Redesigning a minibinder against bacterial thioredoxin

The target was bacterial thioredoxin: MSDAIVHTSDASFEQDVLTADGPVLVDFWAAWCGPCKMIAPVLDELAQEYEGKIKICKMDVDANKETPAKFNIRGIPTLIIFKNGSAEGTKVGALSKAQLKEFIDANV

The starting design was an 84-residue helical minibinder: RSRAEELIARMSGRQFARFNAYAYKGNPELAEENPELLNRYFLEFQERPGFAEAAALMREAEEEEFDEEPETIEEAAERFARLR

Structure prediction before any mutation:
């Protein structure tokens, strides 16, 4: 259950995100990003709360260069919700739990 | 602009990277004081050429020690704006 968050990569992104049957939230992060660290525990909580409603993935932009470039990730954290292989919503910057829930609810 | 904002805005990318790491790791009460302000400046500094690369090479701020730890974002900004 605590393994609900999928750590995706350039190699697995199509499988983890683009071909997923339901909505997928992808968090683009890096270890040096302080605000990214603040939202990590919130995403863990939301993965439990939204189990079955949205899949949550994370991508380390230092370890994976291809996908962030494809989606023009210019700043982190960046959160993108994908539905049916298409980016449907984007938020840049750290969000509160309430803001994250609002963002998810607007796009599922 | 507040005094804290003036100090942060004048930081070099290296100064800010050290300040930011300190505020989130070395003294997390600072990040809790005004997370929106820190998030805003973090996004602004990421637009500067070379900032992300410098931040990625930097060690975490757990190695920063002060004789008297700053209690506010302003006090921390004063300290980090003076670093080389």
């Amino acid at each position: 259950m605590s393994d609900a968050i999928v750590h995706t990569s350039d190699a697995s992104f199509e499988q983890d995100v683009l071909t997923a049957d339901g909505p997928v939230l992808v968090d683009f992060w890096a270890a040096w990003c302080g605000p990214c660290k603040m939202i990590a525990p919130v995403l863990d909580e939301l993965a439990q709360e939204y189990e079955g409603k949205i899949k949550i993935c994370k991508m380390d932009v230092d370890a994976n260069k291809e996908t962030p470039a494809k989606f023009n990730i210019r700043g982190i954290p960046t959160l993108i919700i994908f539905k049916n292989g298409s980016a449907e919503g984007t938020k840049v910057g750290a969000l509160s739990k309430a803001q994250l829930k609002e963002f998810i609810d607007a796009n599922v | 602009r507040s005094r804290a904002e003036e100090l942060i805005a004048r930081m070099s990318g290296r100064q800010f990277a050290r300040f930011n790491a300190y505020a989130y790791k070395g003294n997390p009460e600072l990040a809790e004081e005004n997370p929106e302000l820190l998030n805003r400046y973090f996004l602004e500094f990421q637009e500067r050429p070379g900032f992300a690369e410098a931040a990625a090479l930097m060690r975490e701020a757990e190695e920063e020690e002060f004789d008297e730890e700053p209690e506010t974002i302003e006090e921390a900004a004063e300290r980090f704006a003076r670093l080389r």

The site centred on the target's Trp32, Cys33, Gly34 and Pro35, with Met38 close by, and took in the loops bearing Gly75, Ile76, Gly93 and Ala94. The binder's Tyr24, in helix 2, lay against Gly34, Pro35 and Met38. Its helix 4 presented Asn39, Phe42, Leu43 and Gln46, while three alanines in helix 5 rested on Trp32. Nothing here was measured in a lab: all structures and effects on binding are computational predictions.

1. The first mutant had threonine in place of the binder's Ala31, which made no steady contact from helix 3, and phenylalanine in place of Gln46, which touched the target's Gly75 and Ile76 and hydrogen-bonded to the Ile76 backbone. It ranked worse than the start and could not be docked with confidence. Phenylalanine's side chain cannot supply that hydrogen bond, a plausible cost, though the two swaps were not separated.

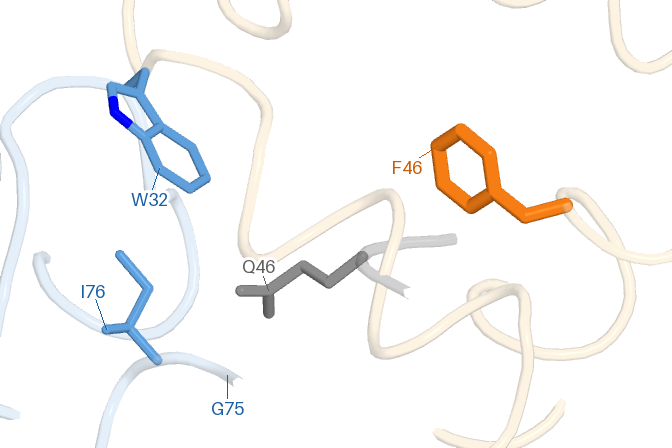
Gln46 to phenylalanine near the target's Trp32, Gly75 and Ile76, with the mutant laid onto the earlier pose; in close-ups the old side chain is gray, the new one orange and the target blue. These views use one predicted model apiece and draw its polar contacts as dashes; a bond that most other predictions lack is treated as absent in the text.

2. Methionine replaced the binder's Tyr24, the ring against Gly34, Pro35 and Met38, and leucine replaced Ala56, which rested on Trp32. The ranking hardly moved, so the starting design stayed the running best. Met24 kept no steady contact, while Leu56 still touched Trp32. Either both swaps mattered little here, or one offset the other.

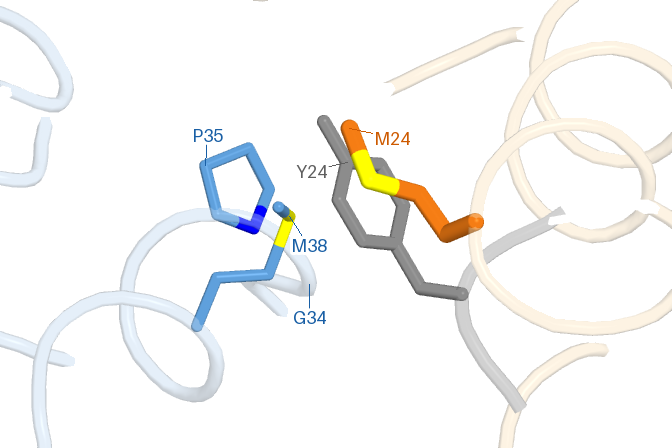
Tyr24 to methionine, with the target's Gly34, Pro35 and Met38.

3. Leucine went in place of the binder's Asn20, a helix 2 residue that only grazed the target's Gly34 and Pro35. This mutant ranked far better and became the running best. Leu20 itself had no steady contact, but the binder's Phe51, in helix 5, gained contacts with the target's Trp32, Val61 and Arg74. The effect was probably indirect: leucine suits helices better than asparagine and may have settled the fold in a way that brought Phe51 to the surface of the target.

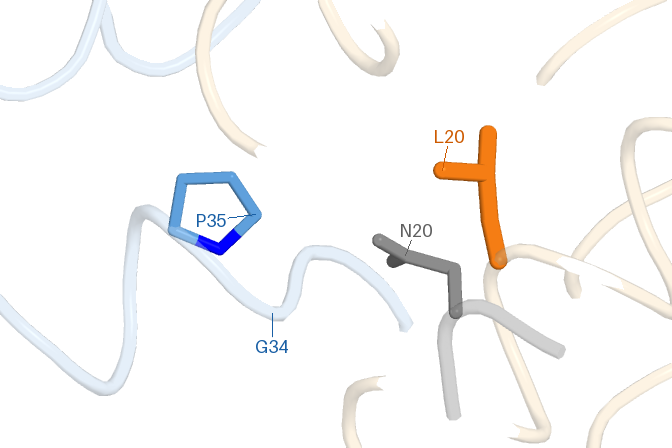
Asn20 to leucine, with the target's Gly34 and Pro35.

4. With Leu20 carried forward, tyrosine was tried in place of the binder's Leu43, which sat against the target's Val92 and Gly93. The swap was expected to hurt and was dropped. Tyr43 kept Val92 but traded Gly93 for Gly75. A long, rigid ring may fit this spot less well than a compact, branched side chain.

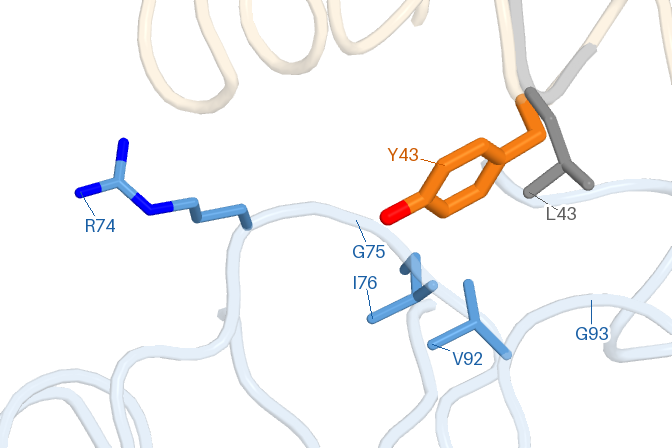
Leu43 to tyrosine, with the target's Arg74, Gly75, Ile76, Val92 and Gly93.

5. The binder's Phe42, which covered the target's Trp32, Cys33 and Pro35, became glycine. The mutant ranked far worse. Gly42 made no steady contact, and the binder's Tyr24 also lost touch with Met38. Removing the ring likely left a hydrophobic patch uncovered, and glycine may have loosened helix 4 as well.

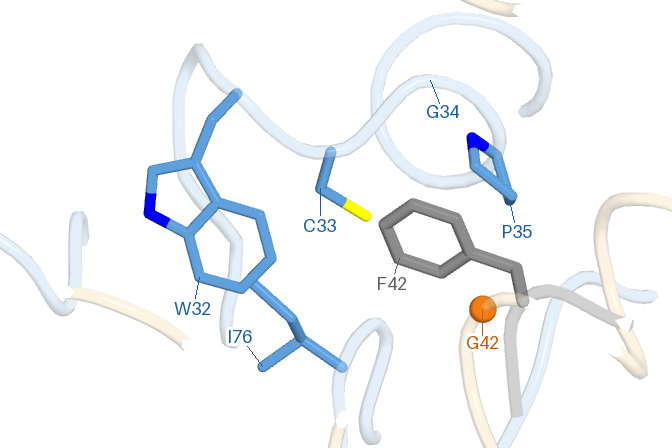
Phe42 to glycine, with the target's Trp32, Cys33, Gly34, Pro35 and Ile76.

6. This mutant combined tryptophan in place of the binder's Tyr24, over Gly34, Pro35 and Met38, with histidine in place of Phe51, which spanned Trp32, Val61, Arg74, Gly75 and Ile76. Together they were expected to hurt a great deal. Trp24 kept tyrosine's partners, but His51 reached only Trp32 and Val61. A close approach between two positive charges, the binder's Arg59 and the target's Lys65, also disappeared. The smaller, more polar ring at 51 may have cost packing, but the blame could lie with either swap.

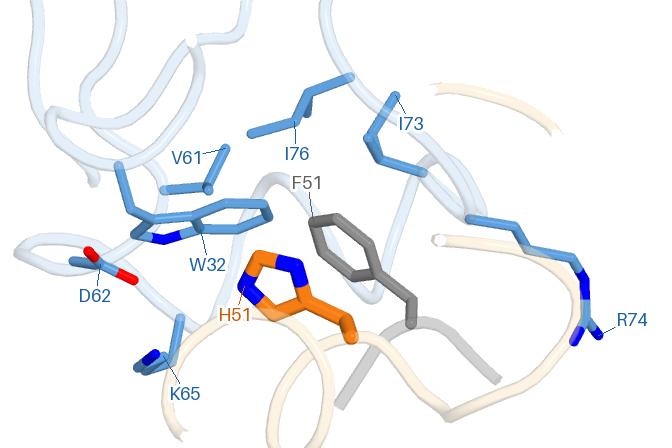
Phe51 to histidine, with the target's Trp32, Val61, Asp62, Lys65, Ile73, Arg74 and Ile76.

7. Glutamine alone went in place of the binder's Tyr24, on the patch formed by Gly34, Pro35 and Met38. It ranked far below the running best, and no reliable binding position emerged. A polar amide is probably a poor cover for this nonpolar surface. Methionine, tolerated earlier in a different background, had at least been hydrophobic.

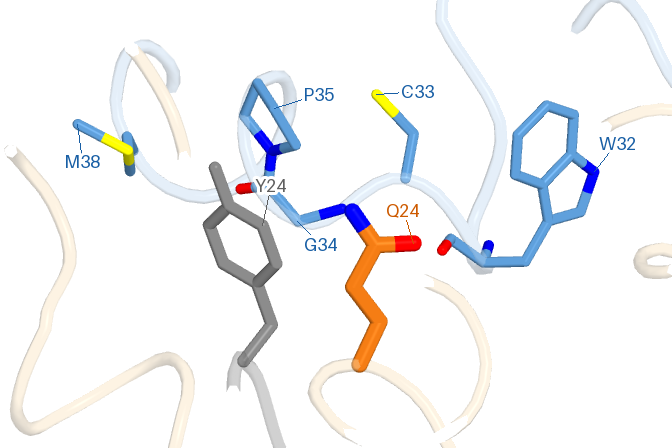
Tyr24 to glutamine, with the target's Trp32, Cys33, Gly34, Pro35 and Met38.

8. In helix 6, tyrosine replaced the binder's Arg79, which had no steady contact with the target. The mutant ranked better and took over as the running best. Tyr79 also stayed clear of the target, though the binder's Arg59 was no longer close to the target's Lys65. That might have eased some repulsion, but the contacts offer no firm explanation.

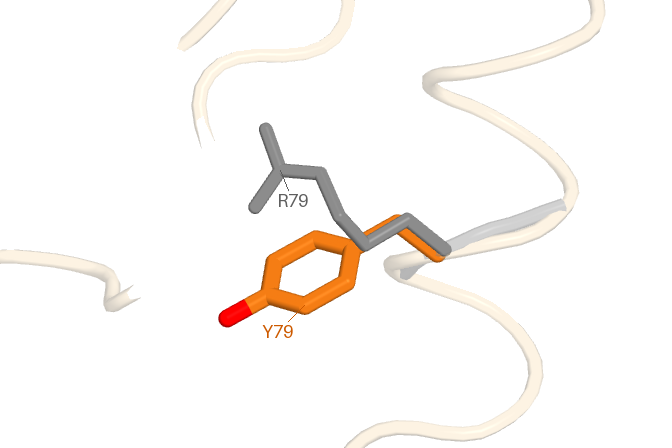
Arg79 to tyrosine, with no target residue near enough to draw.

9. On the design carrying Leu20 and Tyr79, tyrosine went in place of Phe51, the ring touching the target's Trp32, Val61, Arg74, Gly75 and Ile76. Adding this one hydroxyl was expected to hurt. Tyr51 held on to Trp32, Val61 and Ile76 but lost Arg74 and Gly75. The polar tip may have been hard to accommodate, shifting the ring away from that loop.

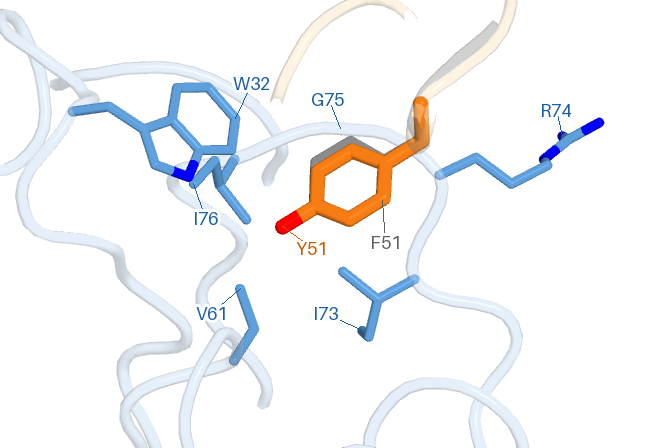
Phe51 to tyrosine, with the target's Trp32, Val61, Ile73, Arg74, Gly75 and Ile76.

10. Tryptophan again replaced the binder's Tyr24 over Gly34, Pro35 and Met38, now with histidine in place of Arg59, which lay on Trp32 and formed a salt bridge with the target's Asp62. The pair ranked far worse. Trp24 kept the same partners, and His59 still touched Trp32 but had a hydrogen bond to Asp62 instead of the salt bridge. Losing the charge pair could have mattered. So could tryptophan's bulk, since both mutants containing it fell far, though it was never tried alone.

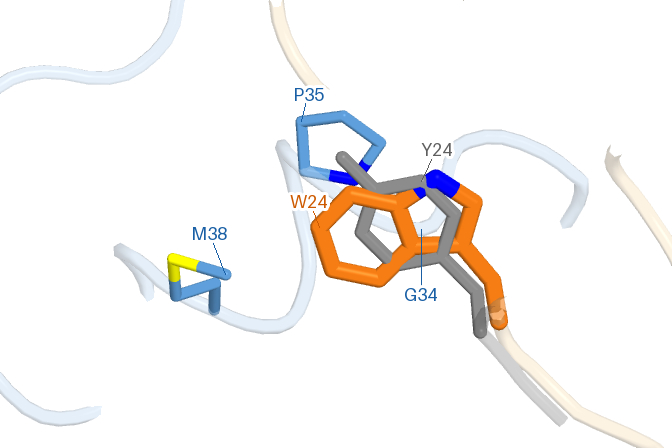
Tyr24 to tryptophan, with the target's Gly34, Pro35 and Met38.

11. The binder's Glu62, which leaned on the target's Trp32 from helix 5, was shortened to aspartate. It ranked about level with the running best and was not kept. The new side chain still touched Trp32, and the binder's Arg59 moved back near the target's Lys65. The length of the acid seemed to matter little.

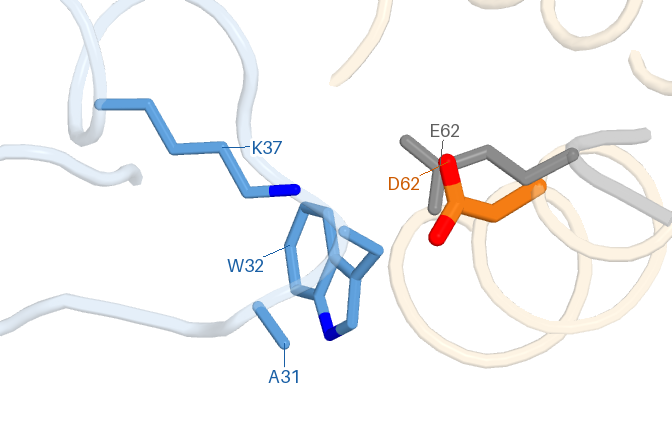
Glu62 to aspartate, with the target's Ala31, Trp32 and Lys37.

12. Arginine replaced the binder's Ala31, which just brushed Met38, and methionine replaced Leu43, here resting on Gly93. This combination ranked worse. Arg31 found no steady partner, while Met43 reached Gly75 and Ile76 as well as Gly93. The binder's Asn39 shifted toward Pro35, giving up Gly93, Ala94 and its hydrogen bond to the Ala94 backbone. That loss may have outweighed the extra packing, though either swap could have caused it.

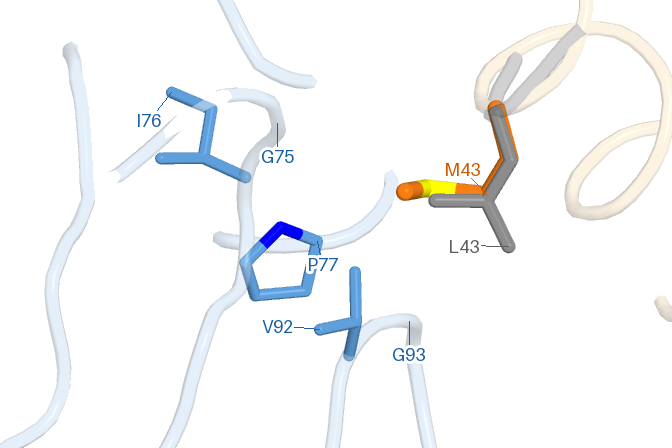
Leu43 to methionine, with the target's Gly75, Ile76, Pro77, Val92 and Gly93.

13. Isoleucine went in place of the binder's Pro49, which had no steady contact at the end of helix 4, and methionine in place of Glu62, against Trp32. The swaps were expected to help, and both entered the running best. Ile49 stayed off the target, while Met62 touched Trp32. Methionine may suit the indole ring better than an acid does, or losing proline may have relaxed the backbone; neither was tested alone. The gain came even though the binder's Arg59 returned to the vicinity of the target's Lys65.

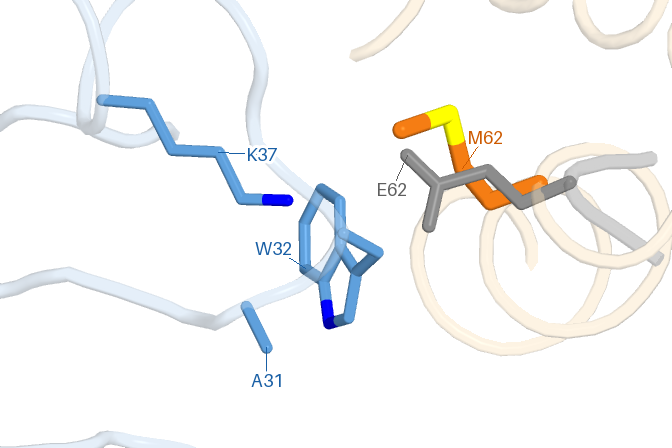
Glu62 to methionine, with the target's Ala31, Trp32 and Lys37.

14. Aspartate replaced the binder's Glu32, a helix 3 residue in marginal contact with the target's Met38. The ranking was essentially unchanged, and glutamate stayed. The shorter acid made the same faint contact, as might be expected of a conservative swap at the rim of the interface.

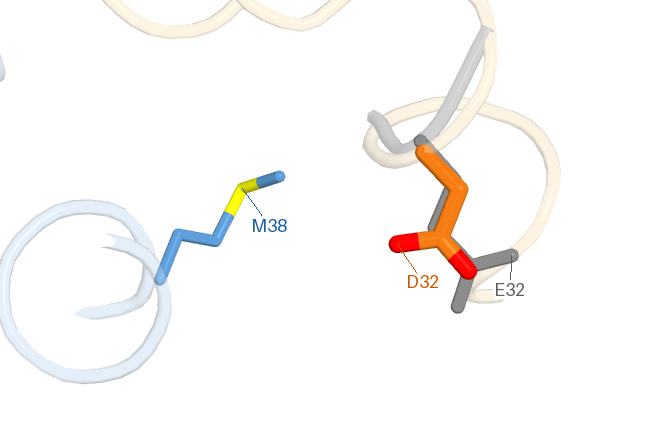
Glu32 to aspartate, with the target's Met38.

15. Leucine was tried in place of the binder's Phe51, still spanning Trp32, Val61, Arg74, Gly75 and Ile76. The mutant tied, near enough, with the running best, which kept phenylalanine. Leu51 touched just Trp32 and Ile73, while the binder's Gln46 gained packing against Ile76. Since leucine was tolerated where tyrosine was not, nonpolar character may count for more here than an aromatic ring.

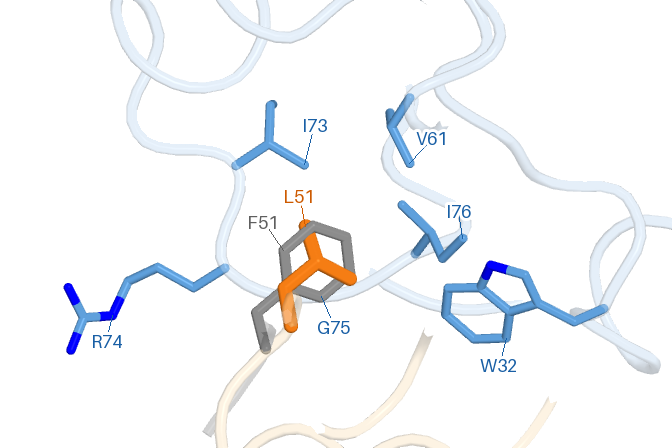
Phe51 to leucine, with the target's Trp32, Val61, Ile73, Arg74, Gly75 and Ile76.

16. Glutamate replaced the binder's Phe51, between Trp32, Val61 and the loop from Arg74 to Ile76, and glycine replaced Ala55, which lay on Trp32. The result ranked worse. Glu51 touched only Trp32 and Arg74, and Gly55 scarcely reached Trp32. The binder's Met62 lost Trp32 while Gln46 picked it up, and Arg59 moved away from the target's Lys65. A charge in a mostly nonpolar spot and a glycine within helix 5 could each have contributed.

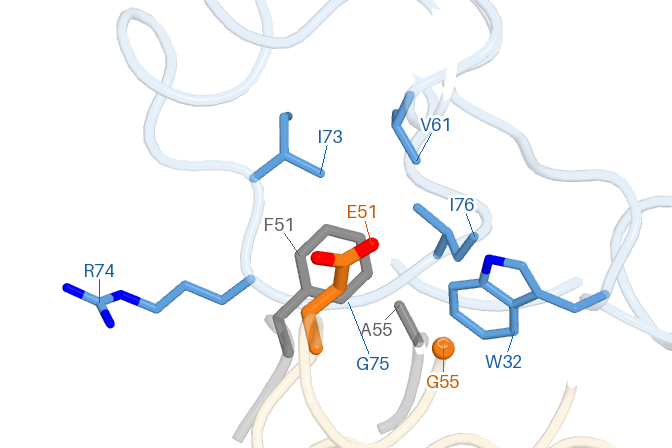
Phe51 to glutamate and Ala55 to glycine, with the target's Trp32, Val61, Ile73, Arg74, Gly75 and Ile76.

The overall best was the mutant from trial 13: RSRAEELIARMSGRQFARFLAYAYKGNPELAEENPELLNRYFLEFQERIGFAEAAALMREAMEEEFDEEPETIEEAAEYFARLR

It carried Leu20, Ile49, Met62 and Tyr79, ranked far better than the start and had a confidently predicted interface. Only Met62 among these touched the target steadily, so much of the gain may have come through the binder's own fold.

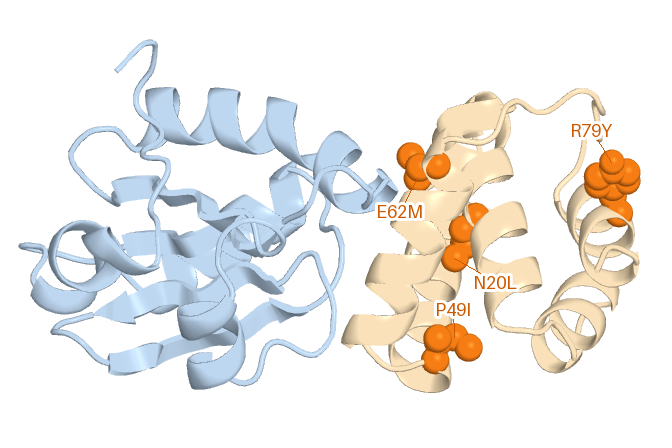
The final complex, with the target pale blue, the binder pale orange and the side chains that differ from the start as orange spheres.

For this target, the predictions favor a hydrophobic cradle around Trp32, built from the binder's Phe42, Phe51, Ala55, Met58 and Met62. They favor a large nonpolar side chain at 42, phenylalanine or leucine at 51, tyrosine at 24 over Gly34, Pro35 and Met38, and leucine at 43 beside Val92 and Gly93. The favored polar anchors are the binder's Asn39 and Gln46, hydrogen-bonded to the backbones of Ala94 and Ile76, and Arg59, paired with the target's Asp62, although none was swapped alone. Behind the interface, they favor leucine at 20 and tyrosine at 79. They argue against glycine at 42, glutamine at 24, tyrosine at 43 and polar groups at 51 and, less certainly, against tryptophan at 24.